Our target was the ATP-dependent Clp protease adapter protein ClpS: MTRTTVTPRPQAKTRTERPKLYKVILLNDDFTPRDFVVTVLKGVFRMTEGEALGVMLTAHRRGACVVAVYTREVAETKAQQGTSAGQAAGYPLTFTTEREE

We began with this antibody Fv, its heavy and light chains each numbered sequentially: VH: QVQLVQSGAEVKKPGASVKVSCKASGYTFITWTIHWVRQAPGQGLEWMGRIQPRIGTTKYAPRLQDRVTMTRDTSTSTVYMELSSLRSEDTAVYYCARGKDGSGPFAYWGQGTTVTVSS VL: DVVMTQSPLSLPVTLGQPASISCKSSQSLLYDNGNTALNWFQQRPGQSPRRLIYEVSNRDSGVPDRFSGSGSGTDFTLKISRVEAEDVGVYYCMQRFGKSATFGQGTRLEIK

Backbone model:
């Protein structure tokens, strides 16, 4: 007795291209005061104090820290807002974007 | 271990340019800012600027910003400092330096590169 | 610009005796969180600078405990409790404050 078992065959799925996500990365520069970094993370990235401290300390200790992940336009806007806050205060504070795999 | 190894000594005439290299090893190159500091003979230390190698952003000392350019090559883990329109007062030893986690800048230093500008 | 002024500029010391180097800044180096961006460096003859002390009083890895830093605000001191022959060289204080780094003019320590 043979029961026909349909071997599942992967079907080609029509896929809508998902938008690529982008990391916003805080770069340590050795000069921007720690409390200013926390202030920017709270203000531009809407972090709590604890979250901002964690990101700042990671960037300080490791040289960089991922701050958040967004769509491309949002990531670029947030990175520019954070970097511009540093420029306005005369600090070399830098946020950059990088495609997430 | 962290190492910063610089290119060899240079002799230049006034008006020329010099490009000094600093090859990094022993750590993740793009994560850490590299600073350049120079020391004229018998003089103290002068900070020239810095470069963040991940994206190549720079900040230069105001006294030098019209003549200094810092670049990097991530494929060779190397930063470069180029000083143009050389004058005799640019004769100095040029150092690259890196910070250390938790303690701030200038924890690791290259061996120095002597640049002599002579007429 | 923040100006860093060291004294003395020349410091002859007898082996085994203490040494003290003063560094004054033209403005306070105190951050709001209590941190102070003041570092000390040693440069032995013919060598690259070596960081000794960061943030006023913290010894870098491998720095002997005869070196200590102290001070606050605008007045800072590096002390060597007992000078050894290997301590000959020039000592620099340096501020780092967000925008740039500036060094003192250096103090030459010599054995007399």

Every structure and binding outcome here was predicted by a model, not measured.

## Mutant 1: heavy G104L/light Y31I

Heavy G104L/light Y31I was a far weaker predicted binder than our incumbent, the starting design. Heavy G104 had grazed target D30, and light Y31 had rested on target P33. The mutant could not be placed reliably, so crowding by leucine and loss of the aromatic ring both remained suspects.

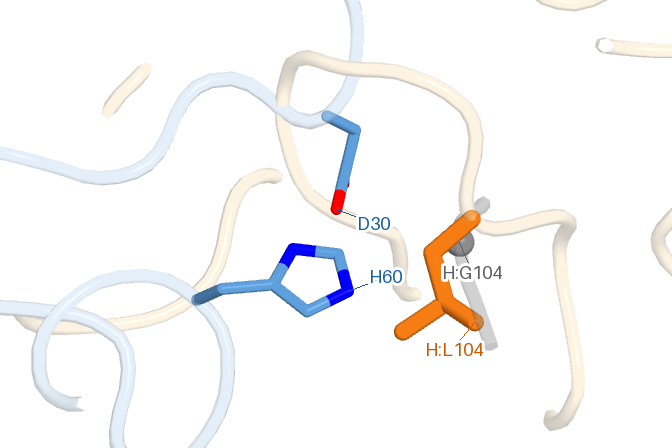
Heavy G104L, overlaid on the earlier pose, with the old residue gray, the new one orange, and target D30 and H60 blue. Each close-up shows one of several predicted models, with close polar atoms joined by dashes; the discussion ignores those that don't recur across predictions.

## Mutant 2: heavy Q52H/light N35Y

Heavy Q52H/light N35Y was unfavorable for predicted binding. The glutamine had lain against target L27, while the asparagine had just reached target R34. Perhaps rigid rings fitted these places poorly, but without a trustworthy pose we could blame neither substitution.

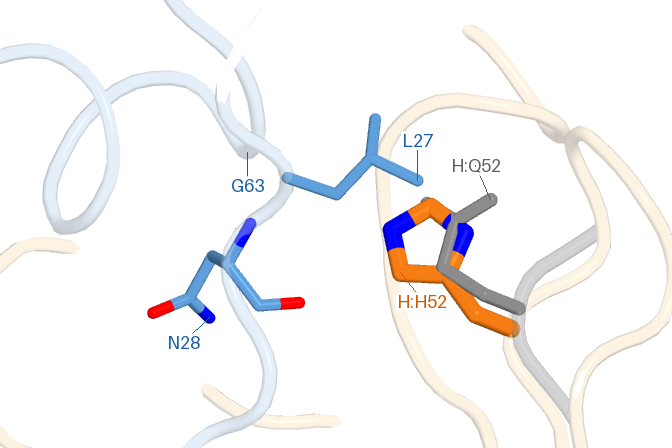
Heavy Q52H beside target L27, N28 and G63.

## Mutant 3: heavy R54Y/light R96N

According to the prediction, heavy R54Y/light R96N bound better than the incumbent, and it took over. At heavy 54, a salt bridge to target E98 became a hydrogen bond, with added packing against target L27 and T96. Tyrosine plausibly suited this partly greasy, partly polar patch.

Light N96, like the arginine, hydrogen-bonded to the backbone of target D30 and touched target F31. Elsewhere, heavy T31 reached target A64, and heavy W32 bonded to the backbone of target R62. The credit belonged to the pair.

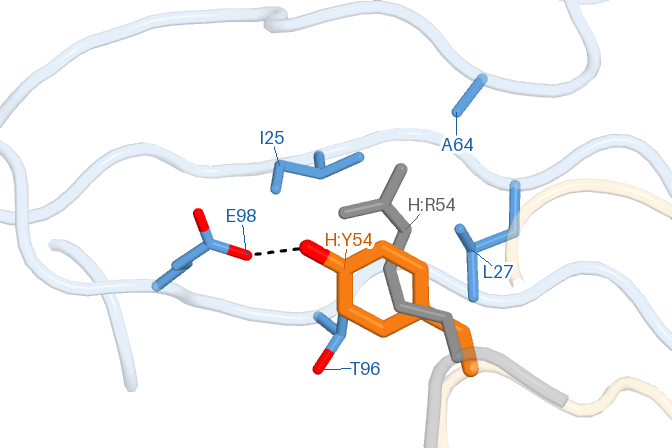
Heavy R54Y among target I25, L27, A64, T96 and E98.

## Mutant 4: heavy R50Y/P105R

The binder with heavy R50Y/P105R fell far short of the incumbent in the model. Heavy R50 had leaned on target F31 and P92, and heavy P105 on target D30. You might expect arginine to welcome a nearby aspartate, but no dependable pose emerged. Losing proline may have reshaped the loop.

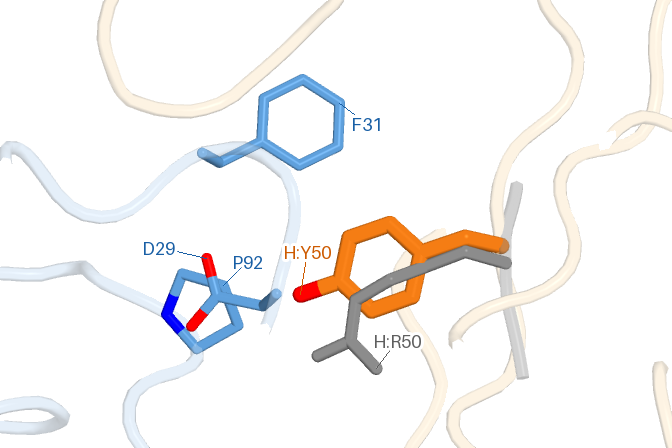
Heavy R50Y with target D29, F31 and P92.

## Mutant 5: heavy G99N

Heavy G99N alone made a much weaker predicted binder. This CDR-H3 glycine had only brushed target D30, too little to explain the loss, and the mutant's placement was uncertain. The position probably needed glycine's small size or backbone freedom.

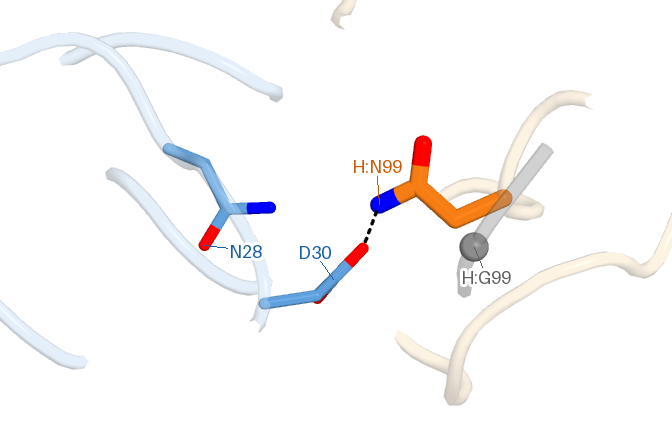
Heavy G99N near target N28 and D30.

## Mutant 6: heavy T31L

Heavy T31L was computed to be unfavorable for binding. In CDR-H1, threonine had sat against target G63 and A64 and hydrogen-bonded to the backbone of target R62. Leucine kept the packing but, lacking a polar group, lost the bond, which likely explained the cost.

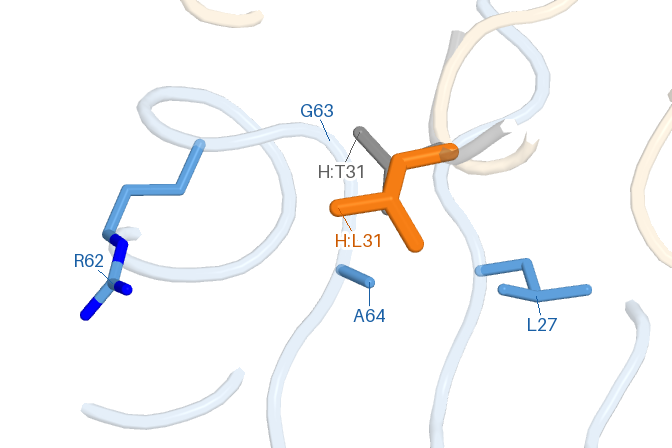
Heavy T31L alongside target L27, R62, G63 and A64.

## Mutant 7: heavy Y54L/D101F

In the prediction, heavy Y54L/D101F bound far worse than the incumbent. Leucine could not supply tyrosine's hydrogen bond to target E98. Phenylalanine put bulk where heavy D101 had bonded, backbone to backbone, with target H60. With no convincing pose, we could not separate these effects.

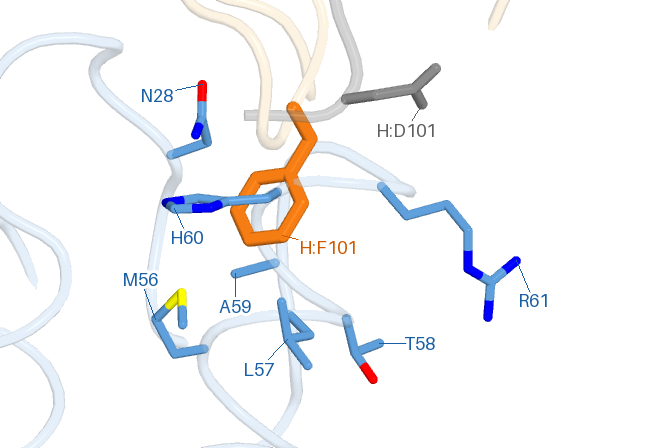
Heavy D101F, overlaid on the earlier pose, near target N28 and M56 through R61.

## Mutant 8: heavy Y54R/D101M

Heavy Y54R/D101M also greatly underperformed the incumbent in predicted binding. It removed the ring that had covered target L27 and T96, and again replaced the aspartate beside target H60 with something hydrophobic. Either could have hurt; the model settled on no clear arrangement.

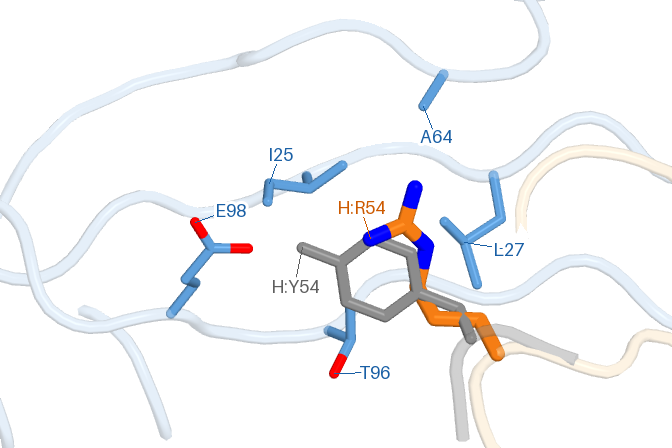
Heavy Y54R facing target I25, L27, A64, T96 and E98.

## Mutant 9: light K99Q

Light K99Q was a far stronger predicted binder and became the incumbent. In CDR-L3, lysine had merely skimmed target F31, A89 and G90. Glutamine hydrogen-bonded to the backbone of target G90 and nestled against G90, Y91 and P92. A shorter, neutral amide apparently suited this loop.

Light Y31 also gained a bond to the backbone of target F31 and contact with target Y91. The gains seemingly outweighed several heavy-chain losses, including the bond from heavy T33 to the backbone of target N28.

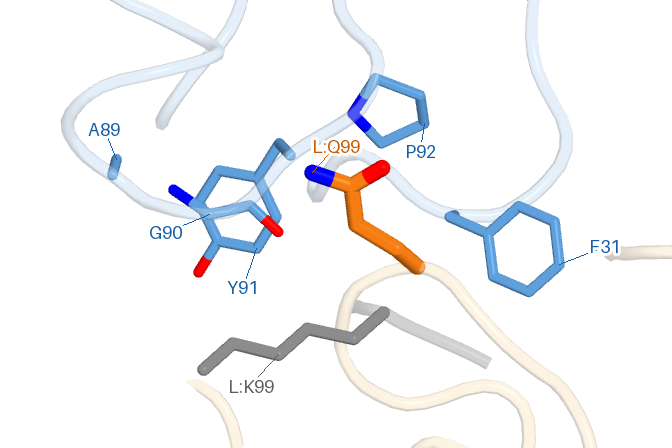
Light K99Q beside target F31 and A89 through P92.

## Mutant 10: heavy G102Y

Heavy G102Y was strongly unfavorable for modelled binding. Glycine had scarcely met target R34 and H60, whereas tyrosine pressed against target L57 and H60 and hydrogen-bonded to target R61. Notice that these richer contacts did not explain the outcome. Strain in CDR-H3 was one possibility.

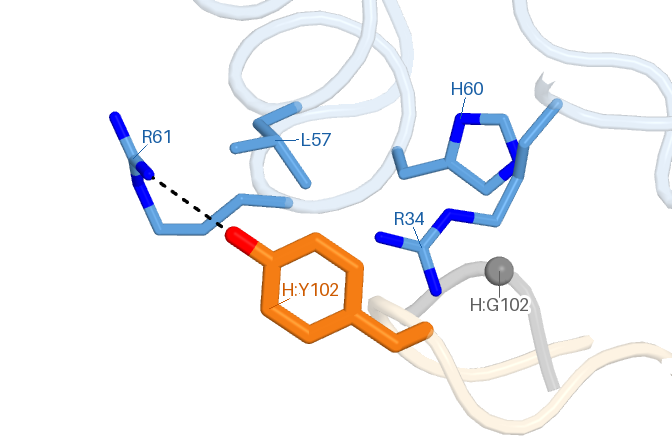
Heavy G102Y among target R34, L57, H60 and R61.

## Mutant 11: heavy T31N/K100Y

According to the model, heavy T31N/K100Y bound worse than the incumbent. Asparagine preserved threonine's contacts with target R62, G63 and A64. Where lysine had grazed target D30, heavy Y100 bonded to it through its own backbone and added hydrogen bonds to target R34 and H60. However, heavy W32 lost its bond to the backbone of target R62, so the new ring may have disturbed its neighbours.

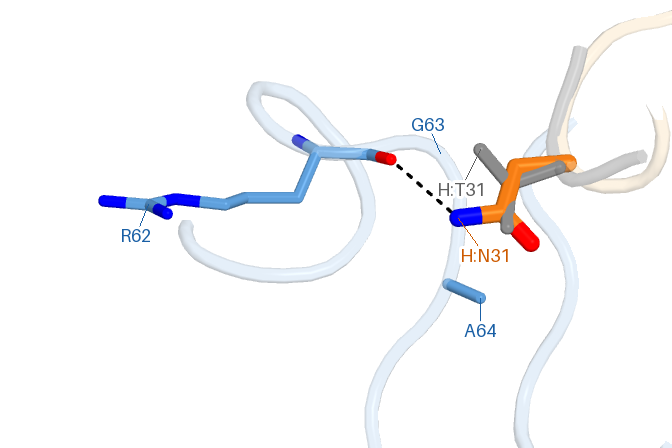
Heavy T31N with target R62, G63 and A64.

## Mutant 12: heavy T31N/light S100T

The binder with heavy T31N/light S100T was predicted to outbind the incumbent, and both substitutions were kept. Heavy N31 again preserved the bond to the backbone of target R62 and the adjacent packing. Light T100, like serine, only brushed target F31. These unchanged contacts left the gain unexplained, although the result made heavy K100Y the likelier culprit in the previous mutant.

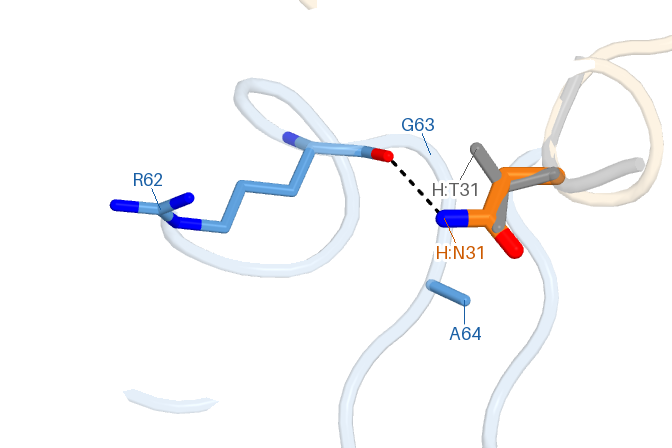
Heavy T31N next to target R62, G63 and A64.

## Mutant 13: heavy Q52I/light Q99Y

Heavy Q52I/light Q99Y was a much weaker binder in the prediction. Isoleucine hardly reached target L27, where glutamine had packed. Light Y99 stayed on its target loop but moved its hydrogen bond from the backbone of G90 to that of Y91. Heavy R50 lost its packing with target F31 and P92, as did heavy H35 with target D30, suggesting a wider shift that the new CDR-H3 contacts did not offset.

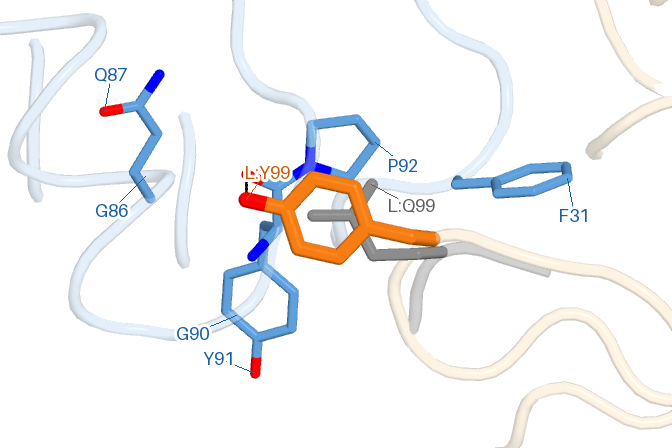
Light Q99Y near target F31, G90, Y91 and P92.

## Mutant 14: heavy N31F/G102N

Heavy N31F/G102N was unfavorable for computed binding. Phenylalanine, like leucine earlier, kept the packing at target G63 and A64 but lost the bond to the backbone of target R62. Heavy N102 settled against target H60, while heavy H35 lost its packing with target D30. Both the missing bond and the missing glycine could have mattered.

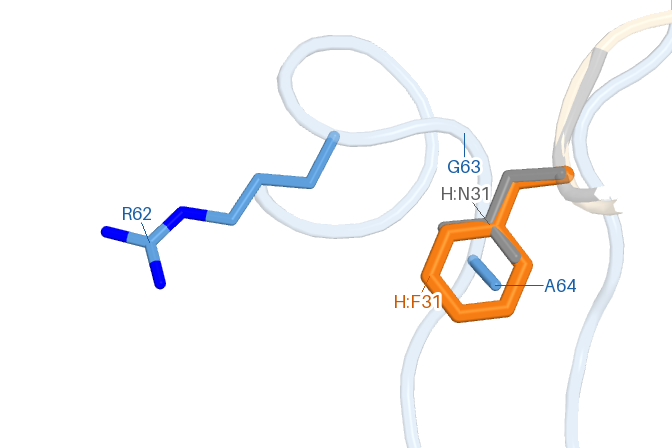
Heavy N31F beside target R62, G63 and A64.

## Mutant 15: light N33H

According to the prediction, light N33H bound about as well as the incumbent, which stayed in place. Asparagine in CDR-L1 had both touched and hydrogen-bonded to target D35, and histidine kept only the packing. That particular bond appeared dispensable.

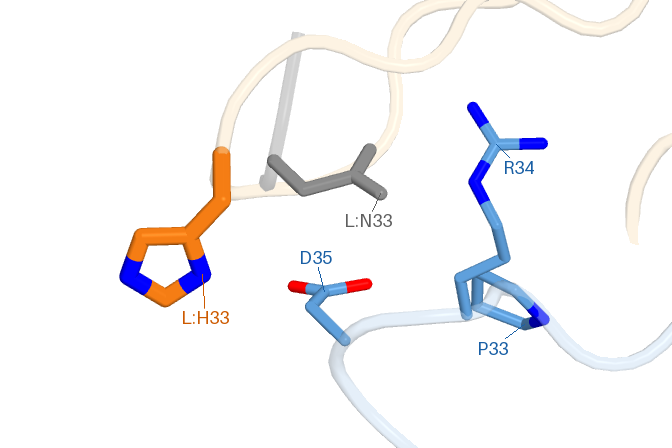
Light N33H with target P33, R34 and D35.

## Mutant 16: heavy D101I

The binder with heavy D101I fell far below the incumbent in predicted binding. Aspartate had lightly contacted target H60 and R61. Isoleucine lay against R61, and heavy W32 lost its own contact there. It may have displaced the tryptophan, or removed a helpful negative charge beside a basic helix. Both ideas also fitted the earlier mutants carrying phenylalanine or methionine here.

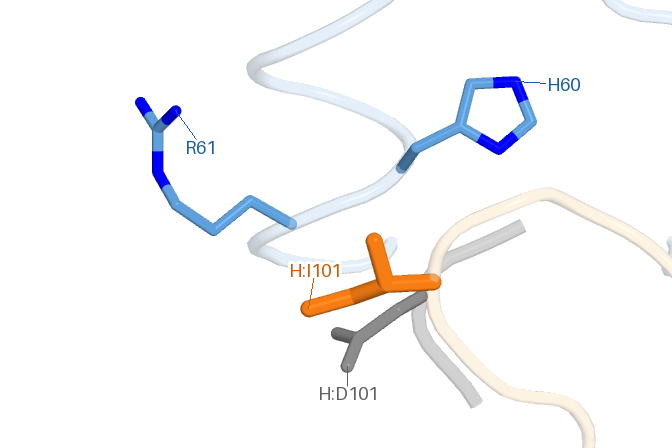
Heavy D101I next to target H60 and R61.

## What the predictions favored

Our best design was mutant 12, which carried heavy T31N/R54Y and light R96N/K99Q/S100T. It had a confidently modelled interface and was predicted to bind far better than the start.

Its sequence was: VH: QVQLVQSGAEVKKPGASVKVSCKASGYTFINWTIHWVRQAPGQGLEWMGRIQPYIGTTKYAPRLQDRVTMTRDTSTSTVYMELSSLRSEDTAVYYCARGKDGSGPFAYWGQGTTVTVSS VL: DVVMTQSPLSLPVTLGQPASISCKSSQSLLYDNGNTALNWFQQRPGQSPRRLIYEVSNRDSGVPDRFSGSGSGTDFTLKISRVEAEDVGVYYCMQNFGQTATFGQGTRLEIK

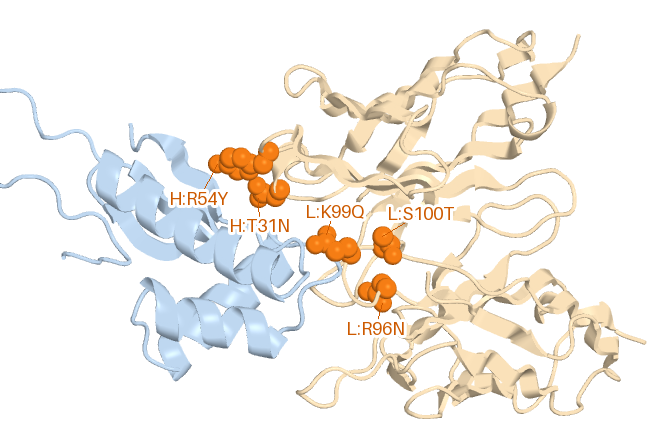
The final complex, with ClpS pale blue, the binder pale orange, and side chains that differ from the start as orange spheres.

So what did ClpS want? The predictions favored compact, neutral polar side chains that reached its backbone: asparagine or threonine at heavy 31 for target R62, asparagine at light 96 for target D30 and, most clearly, glutamine at light 99 for target G90.

Rings supplied much of the packing. Heavy Y54 spanned target L27, T96 and E98, heavy W32 covered target R61 through G63, heavy H35 held target D30 and F31, and light Y31 met target P33 and Y91. Heavy R50, Q52 and P105 supported them and seemed worth keeping, though each was only changed alongside another substitution.

The predictions disfavored hydrophobic residues at heavy 31 and 101, and replacement of the glycines at heavy 99, 102 and possibly 104. In that loop, larger side chains went with weaker predicted binding even when they added contacts.